Substitutions in a nanobody against an Amycolatopsis YbaB/EbfC protein

The target is a YbaB/EbfC family DNA-binding protein from Amycolatopsis. The site combines an arginine-rich helical surface, a short stretch of strand and nearby loops.

Target sequence: MSYQDELYHLAREIDATVAAVEQAATGAARNRVTWMLPGELGSVTVTGAGELVDVSVDVAAMKDYSTASLSRQLLLGIQRAEETAARRFETAIAAVRDEERLV

Starting nanobody: QVQLVESGGGLVQSGDSLRLSCTASGRTFSDYFLGWYRQAPGKRRELVADIGITGSAYYADSVKGRFTISRDNTKDTVYLQMNSLKPEDTAVYYCNAQDAFEPEDYWGKGTQVTVSS

This is the structural model for those sequences.
């Protein structure tokens, strides 16, 4: 196999990997995932791309915490959900790239 | 199943330091959000400190500058270094972990910290 044939095959593998990554990214934006808020206060729903869609709070659980703690728990819950979605997306994209490289 | 075991609590005097540890068994901590909560008698529970998966830390205003949260994923352990302890820090301290891929929280049984004046 010539050096130029090797470059051609590498370019095709790269193109296939890019296409697979783009398709996975599009699919992630359509998904919805629900996470628990810290301290069992309720839940938050984000997309697979990390966009906040909904927050649901259990009013009965709120009375177990001080107001300052509740505010921080809500903020952290949203940040956790966004961070978790980002990590899952990165892991899925890495797996797609590795699988496409092994032809 | 994750089981969390806290240690390092005790009775100390105002101005002393303590280091709390929380160790997981059953699963690794690397994909967990980790936090410390406390509850004093007759008071509501409060978030004290939290550390994200990438190591970004958060602190309640009442402990900022005195407490430091850290994690060691190779030992599946989260720490709370408590310096310049005050009587108002007296509470049961609870470790909390939430898996990045599962929405359920895990809680330790708590460790007592008592700060005498």

Numbering runs sequentially along each chain and follows no antibody scheme. All structures and binding outcomes here are computational predictions, and none has been measured.

At the start, the binder's framework residues Y37, R44, R45 and L47 lie against the target between K63 and L76. CDR1 and CDR2 face the helix bearing target R72, R80 and R87, while CDR3 reaches target R88 and the segment from W35 to G39. Each candidate is made from, and compared with, the best design so far, called the parent.

1. D50E+Y58E is expected to hurt badly. In the parent, binder D50 forms a salt bridge with target R80, and binder Y58 rests against target R72 and L76. The candidate has no reliable binding pose. Glutamates may seem suited to an arginine-rich helix, but one lengthens an already paired side chain and the other removes aromatic cover from a leucine.

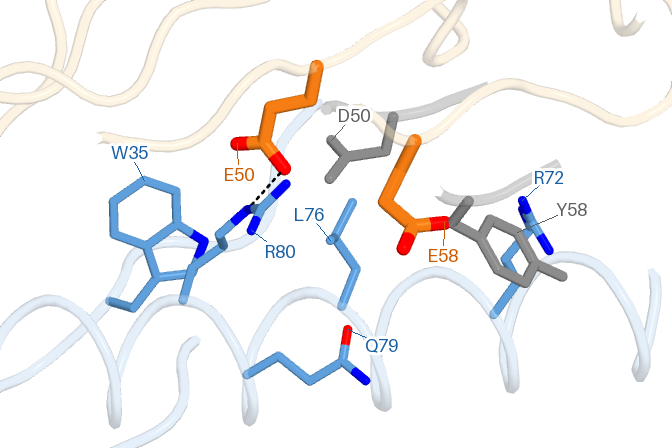
Y58E and D50E are shown with old side chains in gray, new ones in orange, and target residues, including R72, L76 and R80, in blue. Each close-up shows one of several predicted models, with close polar atoms joined by dashes; the text follows the consensus of the predictions, so the two can differ.

2. D50M+E102I is also expected to hurt a great deal. Methionine cannot keep the salt bridge to target R80, whereas binder E102 only grazes target W35. The lost charge pair is the more obvious suspect, though the substitutions are not tested separately and the complex cannot be modelled with confidence.

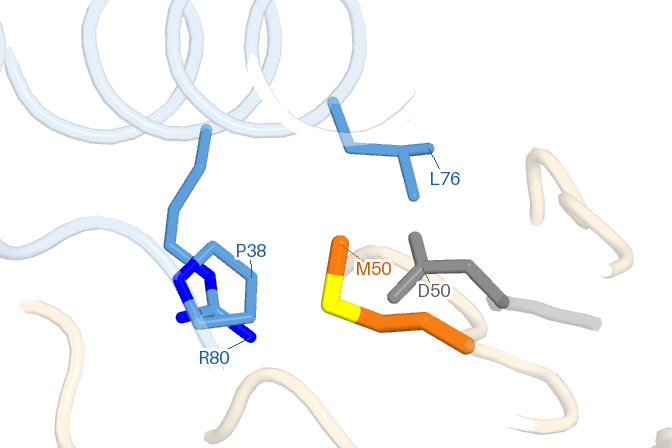
D50M is shown with target P38, L76 and R80.

3. Y58I+F101Y is expected to make little difference, so the parent stays. Binder I58 only brushes target R72 and L76, while Y101 keeps the packing on target R88 and adds hydrogen bonds with R87 and R88. Elsewhere, binder P103 loses its packing on target W35, and binder K64 approaches the like-charged target R72. Gains and losses plausibly cancel.

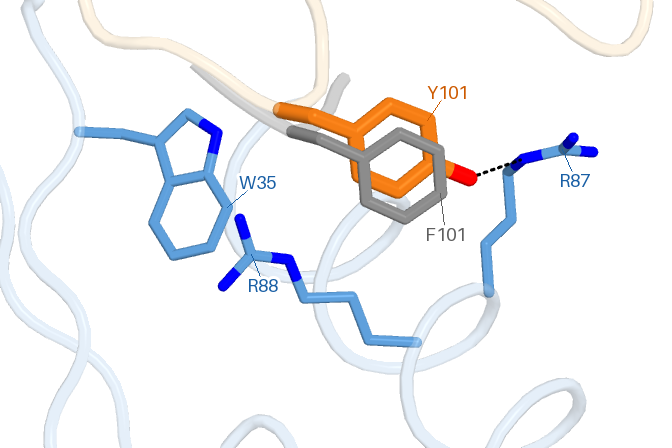
F101Y is shown beside target W35, R87 and R88.

4. F33Y+L34V+D99T is expected to hurt and is dropped. The parent's F33 lies against target R80 and E83, while its L34 and D99 make only marginal contact with target R80 and W35, respectively. No dependable pose emerges, so the contacts cannot tell us which substitution is responsible.

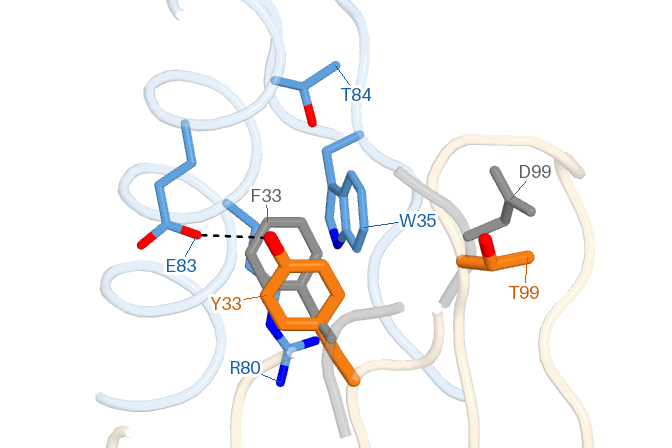
F33Y and D99T appear with target W35, R80, E83 and T84.

5. I53V+D105E is expected to help, and this candidate becomes the parent. The smaller binder V53 gives up most of the contact with target R87. Binder E105 keeps the hydrogen bond to the backbone of target G39, adds one to that of E40, and packs against M36 and P38. Its extra methylene probably supplies useful reach, despite the nearby negative charge of target E40, although V53 may contribute too.

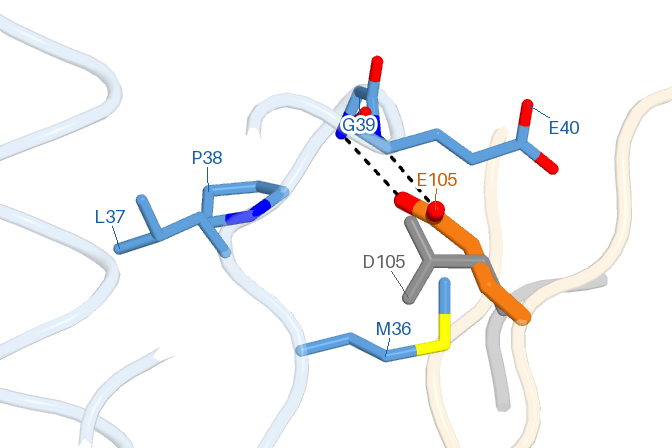
D105E is shown along target residues M36 to E40.

6. F33L+D50H is expected to hurt severely. Leucine removes the flat ring that covers target R80 and E83, and histidine removes the carboxylate paired with R80. Disturbing two partners of the same arginine may be why the binder can no longer be placed reliably.

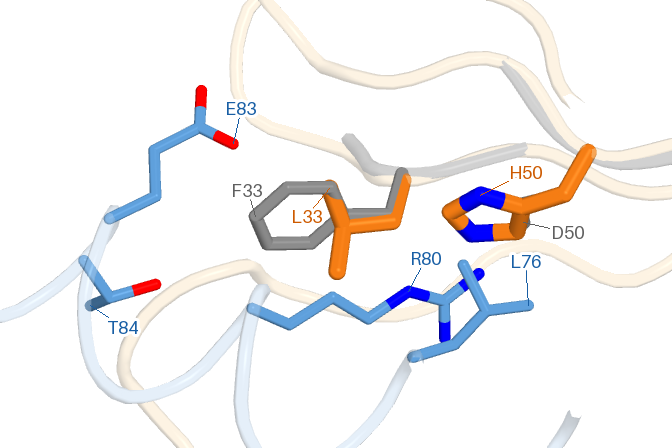
F33L and D50H are laid onto the parent's pose near target L76, R80 and E83.

7. With T54I+F101V+E105N, the change is expected to hurt greatly. Binder T54 hardly meets target E83, but F101 packs against target R87 and R88, and E105 holds the target's G39 and E40 backbone. The candidate's pose is uncertain. Valine and asparagine are shorter than the residues they replace and may loosen both CDR3 contacts at once.

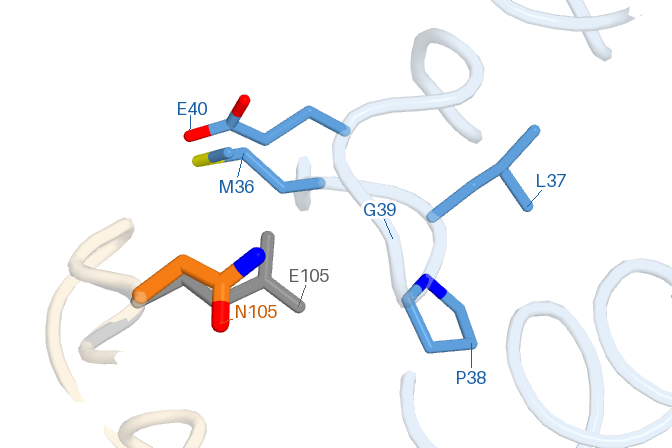
E105N is overlaid on the parent's pose beside target M36 to E40.

8. Y58E+E105K is expected to hurt heavily. It removes binder Y58, which in this parent both packs against and hydrogen-bonds to target R72. Lysine at binder position 105 could complement target E40, but its side chain cannot accept hydrogen bonds from backbone amides. Those bonds may matter more than charge matching, though there is no trustworthy pose to confirm it.

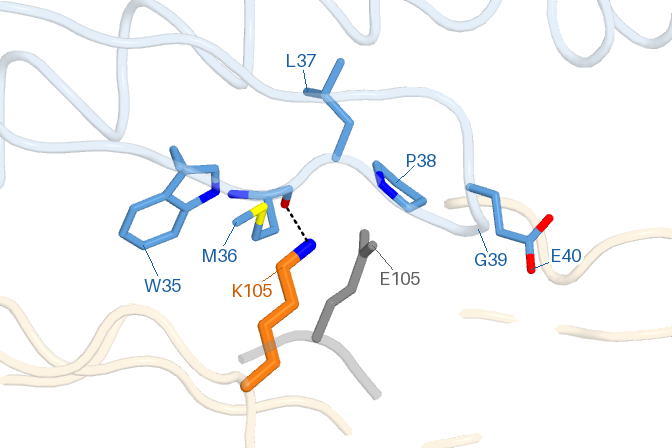
E105K appears with target residues W35 to E40.

9. F33D+D50W is expected to hurt badly. The pair swaps the aromatic and acidic roles around target R80, and no convincing complex results. In the parent's geometry, binder D33 would sit near the like-charged target E83, and a bulky W50 would replace a compact salt bridge partner.

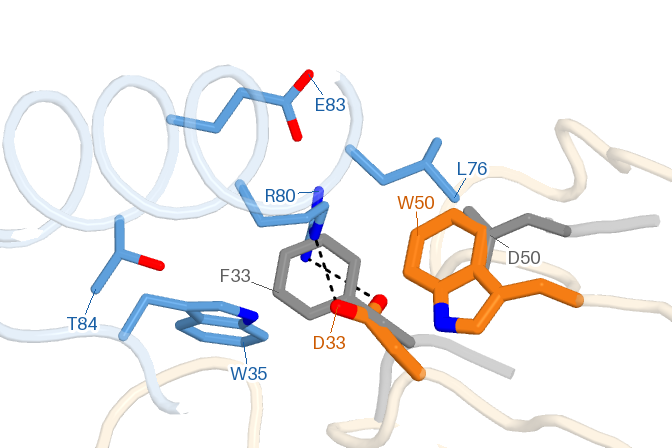
F33D and D50W are shown with target L76, R80 and E83.

10. D31Y+Q98E+E105S is likewise expected to hurt a great deal. Binder D31 pairs with target R87, Q98 hydrogen-bonds to target R80 and the M36 backbone, and E105 reaches the target's G39 loop. The substitutions remove a charge, a hydrogen bond donor and side-chain length, respectively. With the pose unresolved, any of these could be at fault.

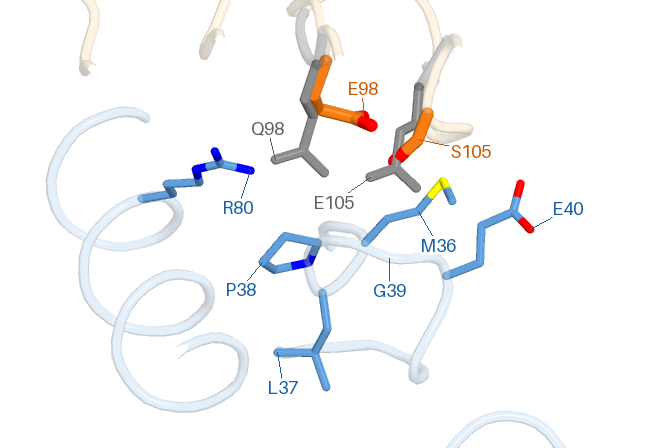
E105S and Q98E are placed on the parent's pose near target M36, G39, E40 and R80.

11. F33M+Y58K+P103F is expected to hurt sharply. Two binder rings on the helix become flexible chains, one bringing positive charge toward target R72, and a much larger residue replaces the proline against target W35. Poorer packing and repulsion are plausible causes, but the model settles on no clear arrangement.

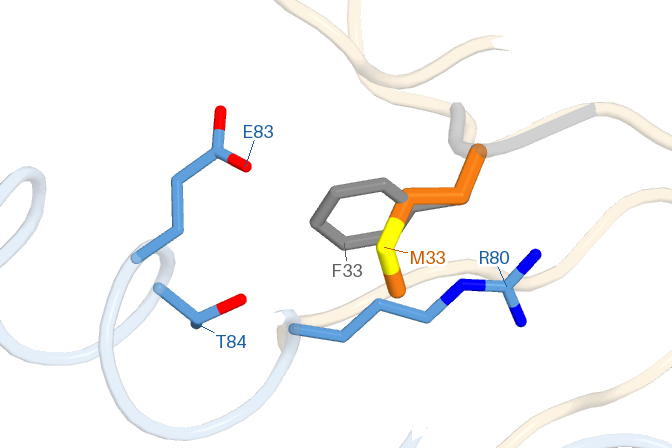
F33M is superimposed on the parent's pose with target R80, E83 and T84.

12. F33V+V53D is expected to hurt severely. Valine is probably too short to cover target R80 and E83 as binder F33 does. Binder V53 lies at the fringe of target E83 and R87, where an aspartate could meet repulsion as well as attraction. The candidate yields no credible pose.

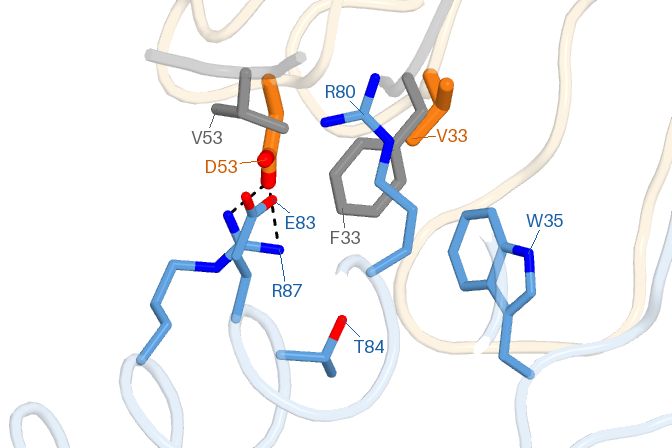
V53D and F33V are shown with target R80, E83 and R87.

13. L34M+Y58I+E105D is expected to hurt greatly. Binder L34 scarcely contacts target R80, and Y58I is tolerated alongside F101Y in candidate 3. That casts some suspicion on shortening E105, which may withdraw it from the target's G39 and E40 backbone, but the pose is too uncertain to show this.

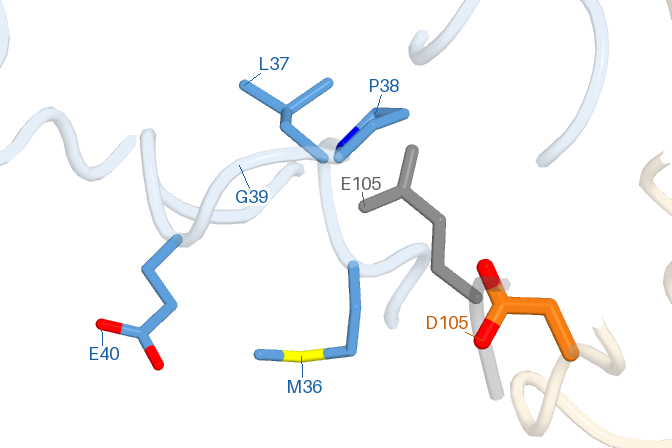
E105D is shown next to target M36 to E40.

14. Y58I+P103G+E105D is expected to hurt badly, leaving candidate 5 as the parent. Binder I58 keeps contact with target L76 but loses R72, G103 barely reaches target W35, and D105 loses the hydrogen bonds to target G39 and E40. Binder L47 gains packing on target R72, apparently too little to offset these losses.

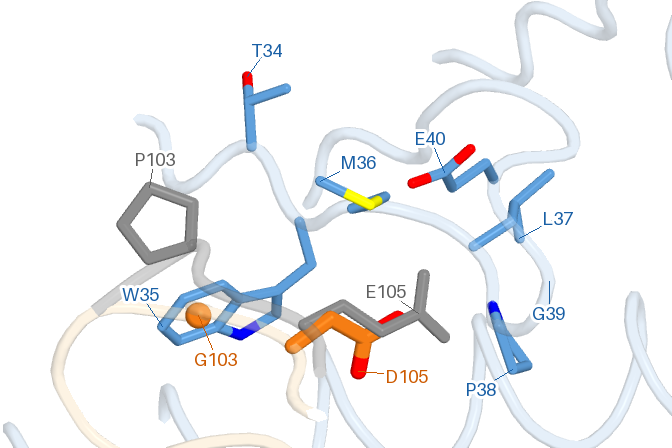
E105D and P103G appear along target residues T34 to E40.

15. Y58W+P103G is expected to help, and both substitutions are carried forward. Binder W58 packs against target R72, a good chemical match for a broad indole, though tyrosine's hydrogen bond and its contact with target L76 go. Binder G103 only skims target W35, which now packs against binder F33 and Q98 and hydrogen-bonds to the latter. Glycine may allow this rearrangement, but candidate 14 shows that it is no guarantee of improvement. The predicted gain comes despite binder D31 and F101 losing their contacts with target R87, and E105 its packing on target M36.

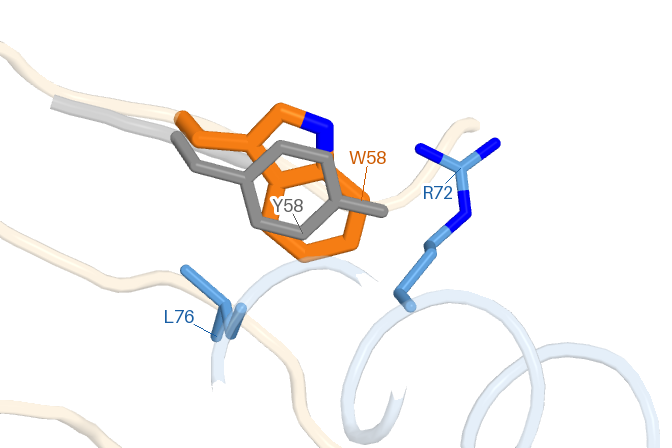
Y58W is shown with target R72 and L76.

16. W58I+F101D+G103L is expected to hurt heavily and is discarded. Isoleucine takes the indole away from target R72, and leucine may crowd the new contacts around target W35. The parent's F101 now engages target R88 through a backbone hydrogen bond, so its ring seems less important. Without a reliable pose, these remain inferences.

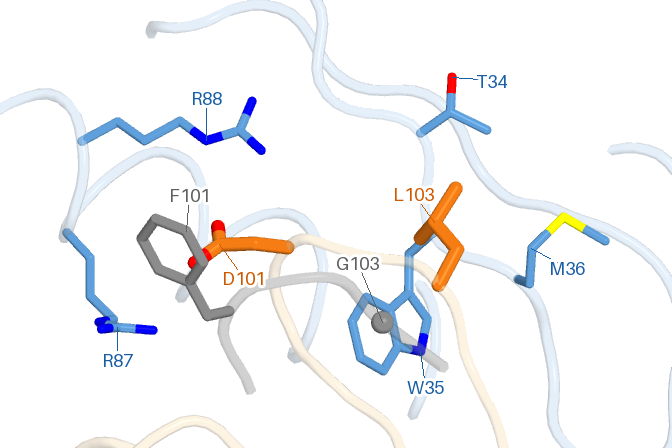
F101D and G103L appear with target W35, M36, R87 and R88.

17. F33Y+L34Y+F101D is expected to help and is kept. Binder Y33 still lies against target R80 and now hydrogen-bonds to E83 and R87. Binder Y34 remains peripheral, and D101 retains the backbone hydrogen bond with target R88 while adding negative charge near the arginines. Backbone-mediated hydrogen bonds from binder R44 to target K63 and from binder A100 to target T84 are lost. The Y33 hydroxyl is an attractive explanation, but F33Y also occurs in the unfavorable candidate 4, so any benefit may depend on the parent or the accompanying substitutions.

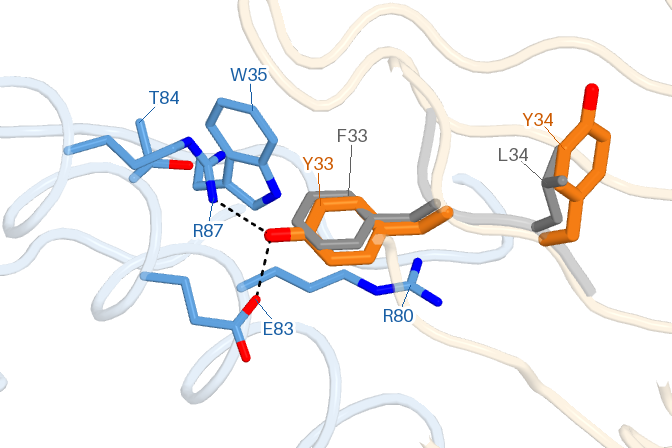
F33Y and L34Y are shown with target W35, R80, E83 and R87.

Candidate 17 is the best design overall. Its accumulated substitutions, F33Y+L34Y+I53V+Y58W+F101D+P103G+D105E, are expected to help greatly relative to the start.

Final nanobody: QVQLVESGGGLVQSGDSLRLSCTASGRTFSDYYYGWYRQAPGKRRELVADIGVTGSAWYADSVKGRFTISRDNTKDTVYLQMNSLKPEDTAVYYCNAQDADEGEEYWGKGTQVTVSS

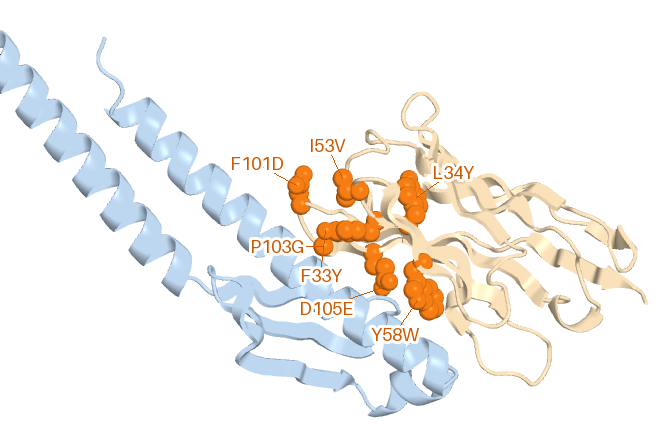
The final complex shows the target in pale blue and the binder in pale orange, with side chains that differ from the start as orange spheres.

Along the target's helix, the predictions favor aromatic rings against the arginines: tyrosine or phenylalanine at binder position 33 for target R80, and tryptophan or tyrosine at 58 for target R72. They also favor keeping binder D50, which touches target L76 and pairs with R80 at the start but R72 in the final model. Binder Y37, R44, R45 and L47, never varied, supply the framework contacts around target Y65 and the adjoining helix.

At the target's strand and loop, the predictions favor hydrogen bonding from binder Q98 to target W35 and M36, and a glutamate at binder 105 long enough to reach the target's G39 and E40 backbone. Binder 103 can be proline or glycine, and 101 can be aspartate when its contact runs through the backbone.

The predictions argue against replacing binder D50, removing the ring at 33, putting a charge at 58, adding bulk at 103, and shortening E105 or reversing its charge. Because every candidate combines substitutions, these preferences are patterns across designs, and none is an isolated effect.